# Nanobody substitutions against Pseudocercospora iml2

The target was inclusion body clearance protein iml2 from Pseudocercospora, possibly just one domain of it.

Target sequence: MMSLAEDLTPRYFQNRTLSDLDAHAKIKHAVYQIDYAQKCFAAGDFTSCKGACEEIVSLPEEGRSKAIRAKAYMLLARAEVEGVWWQRSSNAQHALECWDLVIERDSSAHSRFPIDQALKYRIEAEKMYKEAQRAGVDIAAACAERSRFFQATSSQGLKNKTSATLL

Starting nanobody, numbered sequentially along the chain: QVQLVESGGGLVQPGGRLRLSCAASGFTSSIKYMQWYRQSPGTERELVAAILIKSGRSDYGDSVKGRFTISRDNAKTTVYLEMNSLKPEDTATYYCSAYAKGETYWGRGTQVTVSS

Co-folded model of the target and the binder:
């Protein structure tokens, strides 16, 4: 069963759109894709990790796949996987929303995903969100310093132009 | 009307203890989890502790793990934060939050000051 699951990973789906799969096959694909993505991340193959996670989150929303979708968004919130801070921030926020839905829909103690693990992962996702936001603040501060520098040099050049343009 | 009311803040010496309370009222949907956050002037708001209301399972921010304990009462309408071995860096405004039916609610906060 485990080897069959690995055989159904990216090679199986290379020449088909995800919309061609029925609902059961889509859930099975997402299960195997998140495992593949986690292995790629551990091996330092961040390009393959990113591709697998993006495929997972592009699937139509399925109630039972919220934890898998949340895990994919958490990988997409990693700086190793996504270099753009505002995209990491967006991905972390999506992960938070997914974990909240997992917690909200726990109508029994026997859900397929232990609810106490959902709380732990939500705490991690919030940390990722704050880390991405901090990176954005640092970039904004750097841009503000550059803008002040350019305005100062423009004022110097403008003074020179004023002398030259007395026509 | 939905309301979260924090209490129990105050001035305490380093190494001391405090117990914060957050009373929830007016909720028409069940609260799924509650949290404590804290913020000092000029810093980002920091997660301190979180608890699942139904099960009582909890987790903590790294800076307070082992020193603080979050809990809830039997009626599941009040959460507590037991704060032990307090340090000057624990000085902050402590905020309670609650999550219910897709919405996060916030209290007004209670001040904790740890100073000799």
């Amino acid at each position: 069963m485990m080897s069959l699951a690995e055989d159904l990973t990216p090679r199986y789906f290379q020449n088909r759109t995800l919309s061609d799969l029925d609902a059961h096959a889509k859930i099975k694909h997402a299960v195997y894709q998140i495992d593949y993505a986690q292995k790629c991340f551990a091996a330092g193959d961040f390009t393959s990790c990113k591709g697998a996670c993006e495929e997972i989150v592009s699937l139509p929303e399925e109630g039972r796949s919220k934890a898998i979708r949340a895990k994919a968004y958490m990988l997409l919130a990693r700086a190793e996987v996504e270099g753009v801070w505002w995209q990491r921030s967006s991905n972390a926020q999506h992960a938070l929303e997914c974990w909240d839905l997992v917690i909200e829909r726990d109508s029994s103690a026997h859900s397929r995903f232990p609810i106490d693990q959902a709380l732990k992962y939500r705490i991690e996702a919030e940390k990722m969100y704050k880390e991405a936001q901090r990176a954005g603040v640092d970039i904004a501060a750097a841009c503000a310093e550059r803008s002040r520098f350019f305005q100062a040099t423009s004022s110097q050049g403008l003074k020179n132009k004023t002398s030259a343009t007395l026509l | 009307q939905v309301q979260l009311v924090e209490s129990g803040g105050g001035l305490v010496q380093p190494g001391g203890r405090l117990r914060l309370s957050c009373a929830a009222s007016g909720f028409t949907s069940s609260i799924k989890y509650m949290q404590w956050y804290r913020q000092s002037p000029g810093t980002e708001r920091e997660l301190v502790a979180a608890i699942l209301i139904k099960s009582g399972r909890s987790d903590y921010g790294d800076s307070v793990k082992g020193r603080f304990t979050i809990s809830r009462d039997n009626a599941k309408t009040t959460v507590y934060l037991e704060m032990n071995s307090l340090k000057p860096e624990d000085t902050a405004t402590y905020y309670c939050s609650a999550y219910a039916k897709g919405e996060t609610y916030w209290g007004r906060g209670t001040q904790v000051t740890v100073s000799s």

All structures and outcomes here were computed from models of the interface, not measured.

## The CDR3 and CDR2 loops

In the mutant that changed the binder's tyrosine 99 to glycine, predicted recognition of the target was poorer. This CDR3 tyrosine had rested against the target's Asp100 and Glu104 and hydrogen-bonded to Glu104. With glycine, the complex could not be modelled reliably. Losing both the ring and its hydroxyl probably removed an anchor, and glycine may also have made the loop floppier. The starting design remained the current lead.

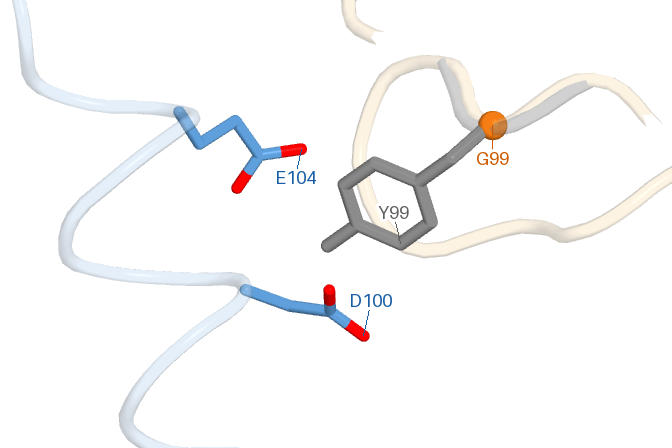
Tyrosine 99 to glycine, overlaid on the earlier pose near the target's Asp100 and Glu104, with the old side chain gray, the new one orange and target residues blue. Throughout, dashed lines are the polar contacts of just the one model drawn; the description keeps to bonds found in a majority of the models.

Provided serine 55 was changed to histidine, the binder's hold on the target was predicted to tighten. The serine, in CDR2, had made no consistent contact. Histidine reached far enough to hydrogen-bond to the target's Asp106 and lie against Ile115. Its ring offers both polar nitrogens and a flat face, which plausibly suited a spot with an acid and a hydrophobic residue side by side. This mutant became the current lead.

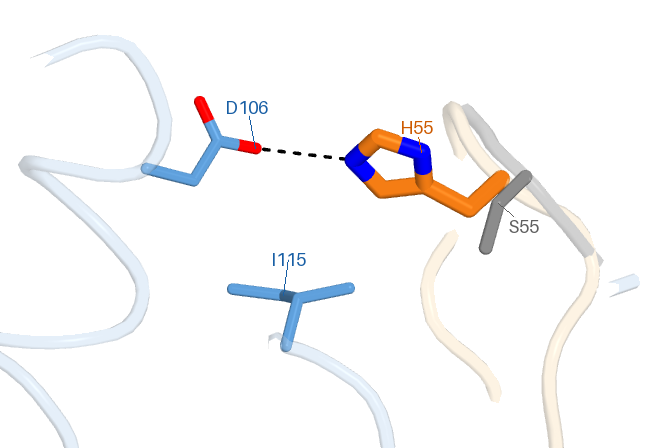
Serine 55 to histidine beside the target's Asp106 and Ile115, with the old binder overlaid on the new pose.

After the substitution of serine 58 to arginine, the binder likely bound much more loosely. Ser58 of CDR2 had only grazed the target's Leu119, and the mutant had no dependable docked structure. Such a faint contact does not explain the drop, although a long, charged side chain may have been hard to accommodate there. Serine stayed.

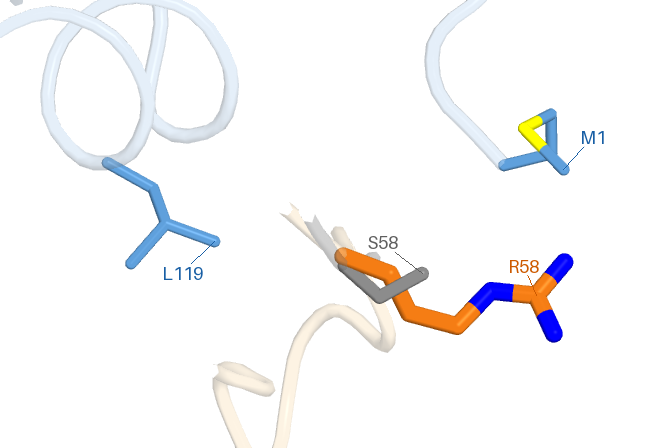
Serine 58 to arginine, overlaid on the earlier pose with the target's Met1 and Leu119.

With aspartate 59 to phenylalanine in CDR2 and glycine 102 to arginine in CDR3, the modelled binder appeared to bind far less tightly. Asp59 had leaned on the target's Ile123, while the backbone of Gly102 had hydrogen-bonded to the target's Glu104. No convincing arrangement emerged for the double mutant. Either a bulky ring or the loss of a flexible glycine could have been responsible, and this mutant alone could not tell them apart. Neither substitution was kept.

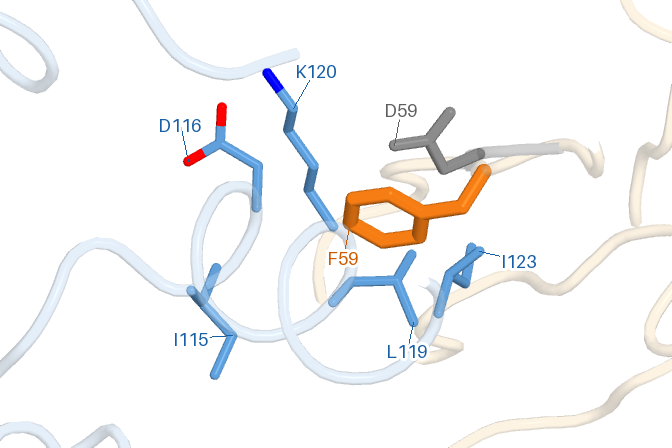
Aspartate 59 to phenylalanine, overlaid on the earlier pose near the target's Leu119, Lys120 and Ile123.

Changing leucine 52 to isoleucine made predicted recognition much poorer. Leu52, in CDR2, had sat against the target's Ile115 and Leu119, and the mutant could not be placed with any certainty. The two side chains are the same size and similarly hydrophobic, but isoleucine branches closer to the backbone. That suggested shape mattered on this patch, and the current lead kept its leucine.

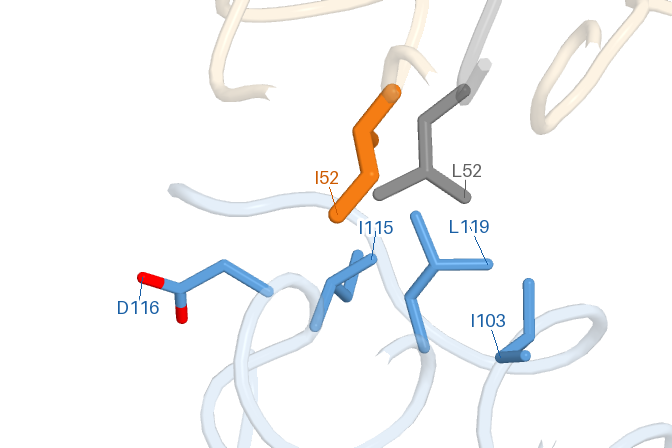
Leucine 52 to isoleucine among the target's Ile103, Ile115, Asp116 and Leu119.

## CDR1 and the surrounding contacts

When lysine 32 to valine in CDR1 was paired with arginine 57 to proline in CDR2, the hold on the target was expected to loosen. Val32 pressed against the target's Ile103 and Glu104, which the lysine had only brushed in this model. Pro57 touched the target's Asp116, as the arginine had. Elsewhere, the binder's Asp59 gained a salt bridge to the target's Lys120, but the binder's Tyr33 lost contact with Ile103.

The pair removed two positive charges near acidic residues, and proline also restricts the backbone. Either effect, or the disturbance of Tyr33, might have outweighed the new contacts. The current lead was unchanged.

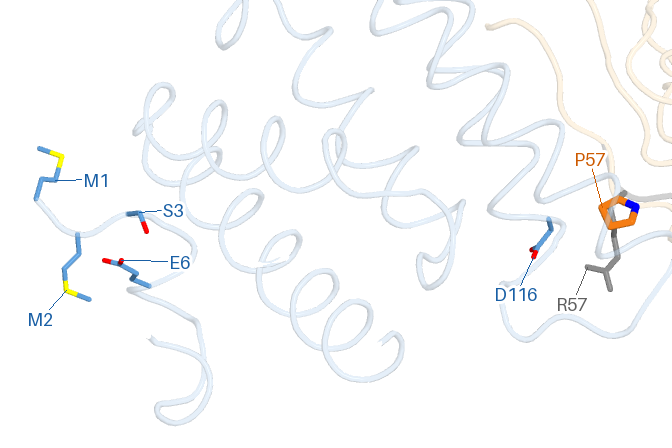
Arginine 57 to proline, shown with the target's Asp116 and its N-terminal Met1, Met2, Ser3 and Glu6.

After tyrosine 33 was changed to phenylalanine, the binder likely bound far more loosely. This CDR1 tyrosine had hydrogen-bonded to the target's Asp100 and Arg122 while nestling against both of them and Ile103. Phenylalanine lacks only the hydroxyl, yet it gave no trustworthy model of the complex. The hydroxyl can both donate and accept hydrogen bonds, so it was probably what let a ring sit comfortably between two opposite charges. Tyrosine was retained.

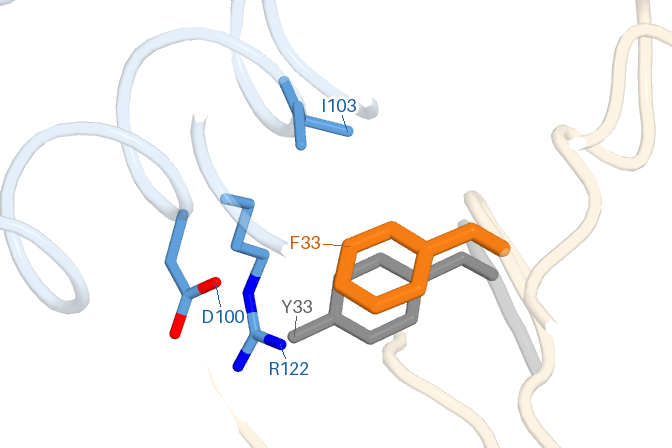
Tyrosine 33 to phenylalanine beside the target's Asp100, Ile103 and Arg122.

With tyrosine 33 to asparagine, binding also appeared much weaker in the prediction, and no clear binding mode was found. Asparagine can donate and accept hydrogen bonds too, but it was presumably too short to reach the target's Asp100 and Arg122, and it had no ring to cover Ile103. Polarity alone did not seem sufficient, and this mutant was dropped.

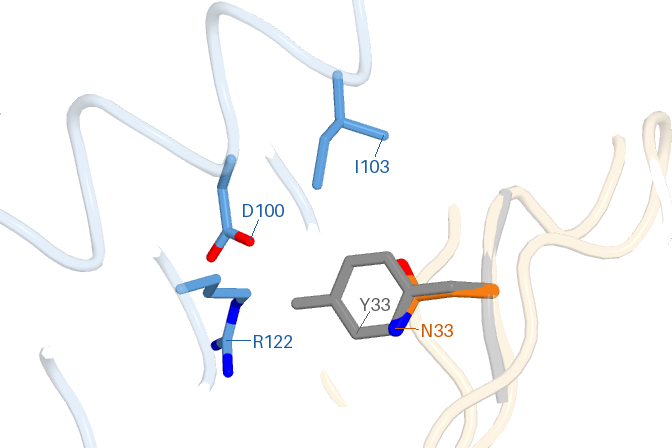
Tyrosine 33 to asparagine, overlaid on the earlier pose with the target's Asp100, Ile103 and Arg122.

## Across the target's helical face

In the mutant combining aspartate 59 to glutamate with glycine 102 to arginine, predicted recognition was better. Asp59 had touched only the target's Ile123, whereas the longer Glu59 spanned Leu119, Lys120 and Ile123. Arg102 gave up the glycine's backbone hydrogen bond to the target's Glu104 and made only glancing contact with Leu101 and Glu104.

This mutant differed from the earlier phenylalanine pair only at position 59, so glutamate was clearly preferred there. A flexible acid plausibly suited a hydrophobic surface bordered by a lysine better than a rigid ring did. Whether Arg102 helped or was merely tolerated stayed unresolved. Both substitutions entered the current lead.

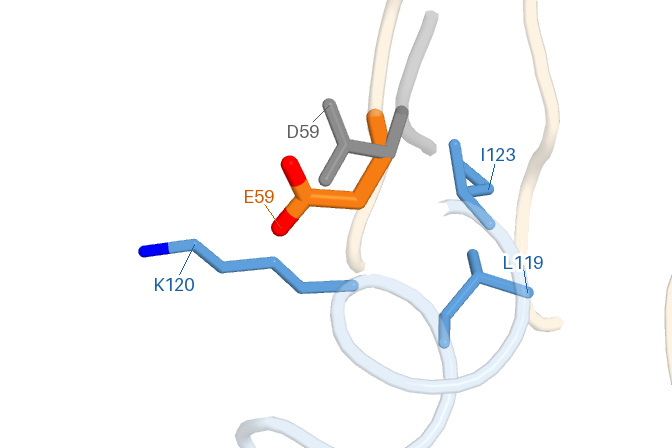
Aspartate 59 to glutamate against the target's Leu119, Lys120 and Ile123.

With the binder's glutamate 103 changed to lysine, its grip was predicted to hold about steady. Neither side chain at this CDR3 position made lasting contact with the target, which probably explained why even a charge reversal mattered so little. The current lead kept Glu103.

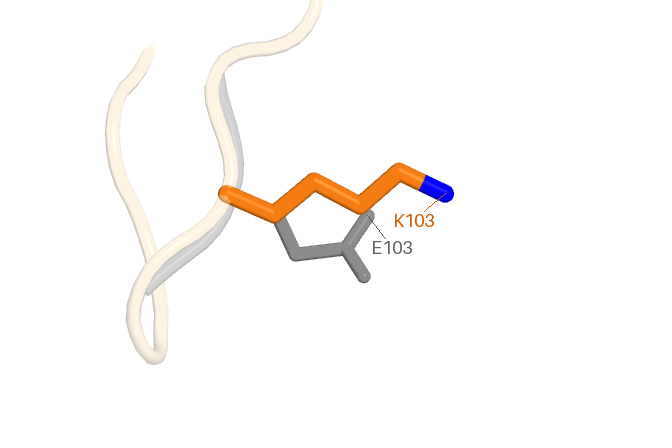
Glutamate 103 to lysine, with no target residue close enough to be drawn.

After the substitution of tyrosine 33 to glutamate, the binder likely bound much more loosely. The tyrosine's hydrogen bonds and ring contacts gave way to a complex too uncertain to interpret. Glutamate might in principle have paired with the target's Arg122, but it would also have brought negative charge close to Asp100 and covered Ile103 poorly. Like the other replacements, it could not offer both a ring and a hydroxyl, and it was discarded.

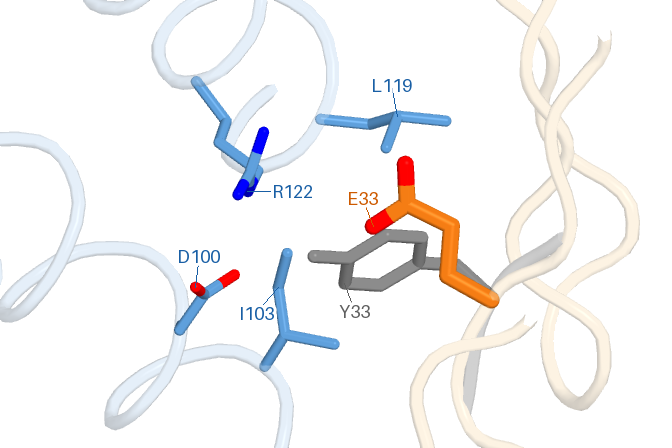
Tyrosine 33 to glutamate, overlaid on the earlier pose with the target's Asp100, Ile103, Leu119 and Arg122.

With leucine 52 to proline and glutamate 59 to aspartate together, the modelled binder appeared to bind far less tightly. Leu52 had contacted the target's Ile103 and Leu119 in the current lead, and Glu59 had covered Leu119, Lys120 and Ile123. The mutant did not settle into a credible position. Proline was the likelier culprit, since it can distort a strand and aspartate had been workable in earlier designs, but the two were not separated. Neither was carried forward.

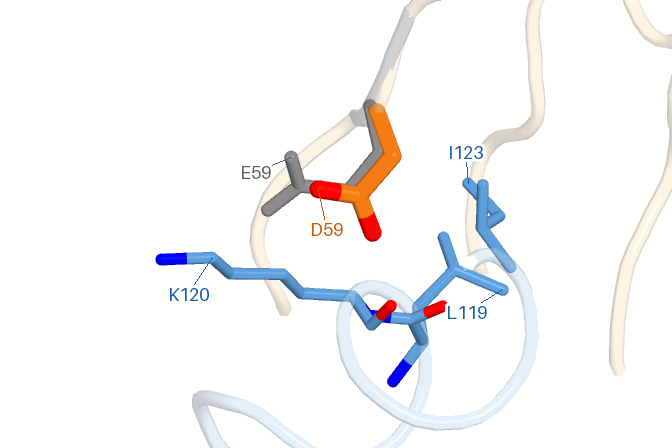
Glutamate 59 to aspartate, overlaid on the earlier pose with the target's Leu119, Lys120 and Ile123.

In the lysine 32 to isoleucine mutant, computed recognition was poorer. Lys32 had lain against the target's Glu104. Isoleucine kept that contact and added Ile103, but the binder's Tyr33 lost its own contact with Ile103, just as in the valine-containing mutant. A branched hydrophobic residue here may have competed with the tyrosine, and it also removed a positive charge beside an acid. Lysine stayed.

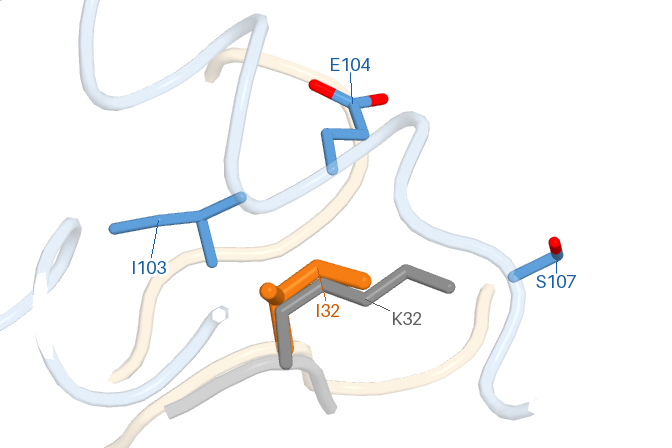
Lysine 32 to isoleucine near the target's Ile103, Glu104 and Ser107.

## CDR2 against Ile115 to Ile123

Provided arginine 57 was changed to alanine, the hold on the target was predicted to tighten. In the current lead, Arg57 had touched the target's Asp116 and hydrogen-bonded to its backbone. Alanine kept the touch and lost the bond, so the contacts alone did not explain the gain. Possibly the long arginine cost more to immobilize and strip of water than its bond repaid. The result also suggested that lost charge at 57 had not been the trouble in the earlier mutant with proline there. Ala57 joined the current lead.

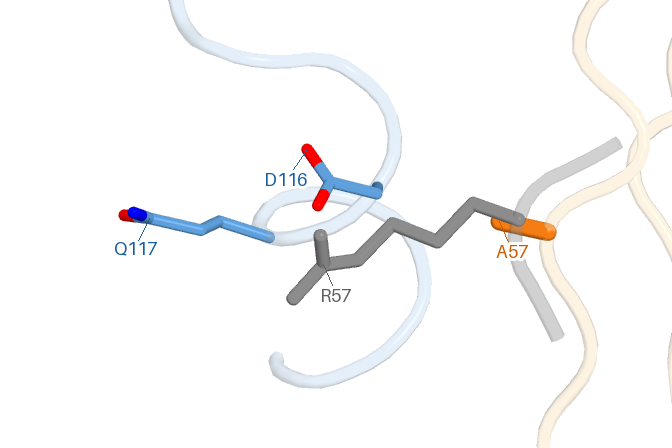
Arginine 57 to alanine beside the target's Asp116 and Gln117.

After alanine 50 was changed to glycine, the binder likely bound far more loosely. The methyl group of this CDR2 residue had sat against the target's Leu119, which glycine hardly reached. Neighbouring binder contacts shifted too: Tyr33 picked up Leu119, Leu52 traded Ile115 for Ile103 and Asp116, and Glu59 lost Leu119. One methyl apparently helped keep the whole hydrophobic patch in register, so alanine was retained.

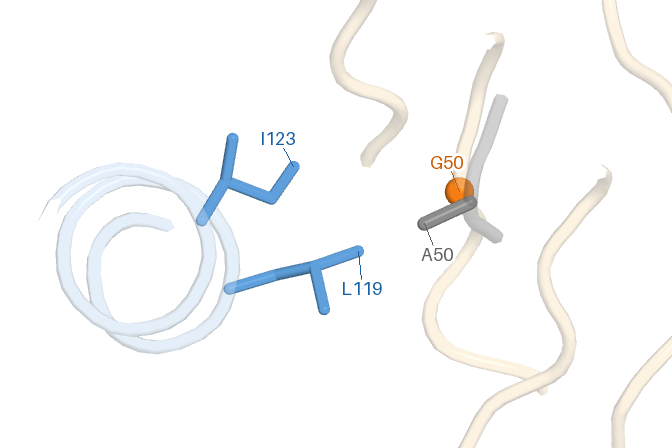
Alanine 50 to glycine next to the target's Leu119 and Ile123.

With histidine 55 to serine and glutamate 59 to aspartate, the binder appeared to bind less tightly in the model. His55 had rested on the target's Ile115, while serine only skimmed Asp116, which the binder's Leu52 now also touched. Asp59 formed a salt bridge to the target's Lys120 and kept Ile123, but lost Leu119. The shorter side chains probably gave up more hydrophobic contact than the salt bridge made up for, although neither could be blamed alone. The current lead stood.

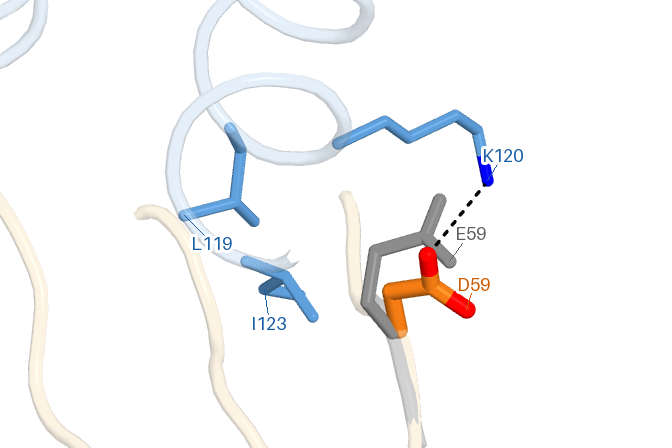
Glutamate 59 to aspartate with the target's Leu119, Lys120 and Ile123.

## The interface as a whole

The best design carried serine 55 to histidine, arginine 57 to alanine, aspartate 59 to glutamate and glycine 102 to arginine. It was predicted to bind far better than the starting nanobody, though its modelled interface was only moderately certain.

Final sequence: QVQLVESGGGLVQPGGRLRLSCAASGFTSSIKYMQWYRQSPGTERELVAAILIKHGASEYGDSVKGRFTISRDNAKTTVYLEMNSLKPEDTATYYCSAYAKRETYWGRGTQVTVSS

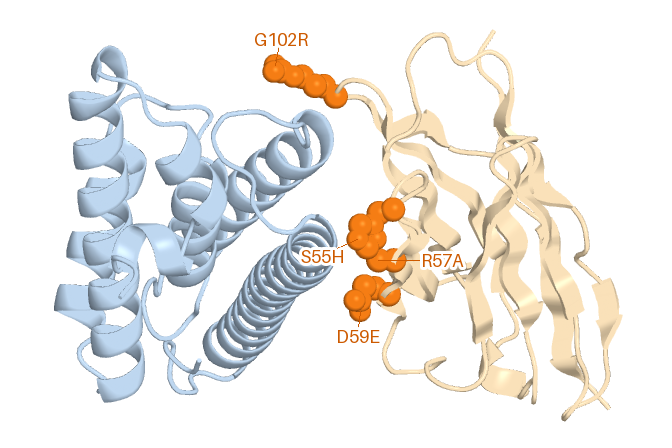
The final complex, with the target pale blue, the binder pale orange and the side chains that differ from the start as orange spheres.

On the polar side of the site, the predictions favored tyrosine at binder position 33, linking the target's Asp100 and Arg122 while covering Ile103. They also favored keeping Tyr99 and Lys32 against the target's Glu104. Arg102 was less well supported: it ended up against the target's Leu101 but close to the like-charged Arg105.

On the hydrophobic side, the models favored a close fit, with the binder's Ala50 on the target's Leu119, Leu52 on Ile115 and Leu119, and Glu59 reaching across Leu119, Lys120 and Ile123. They preferred a small alanine at 57 and histidine at 55, which kept its Ile115 contact in the final model though not its bond to Asp106. The framework residues Tyr37, Arg45 and Leu47 contacted the target's Glu126, Lys130 and Ile123, respectively, but were never varied.

The predictions argued against replacing Tyr33, putting glycine at 50 or 99, reshaping Leu52, placing branched hydrophobic residues at 32, or introducing arginine at 58 or phenylalanine at 59. They gave more weight to preserving Tyr33's contacts and the fit around the target's Leu119 than to adding a salt bridge.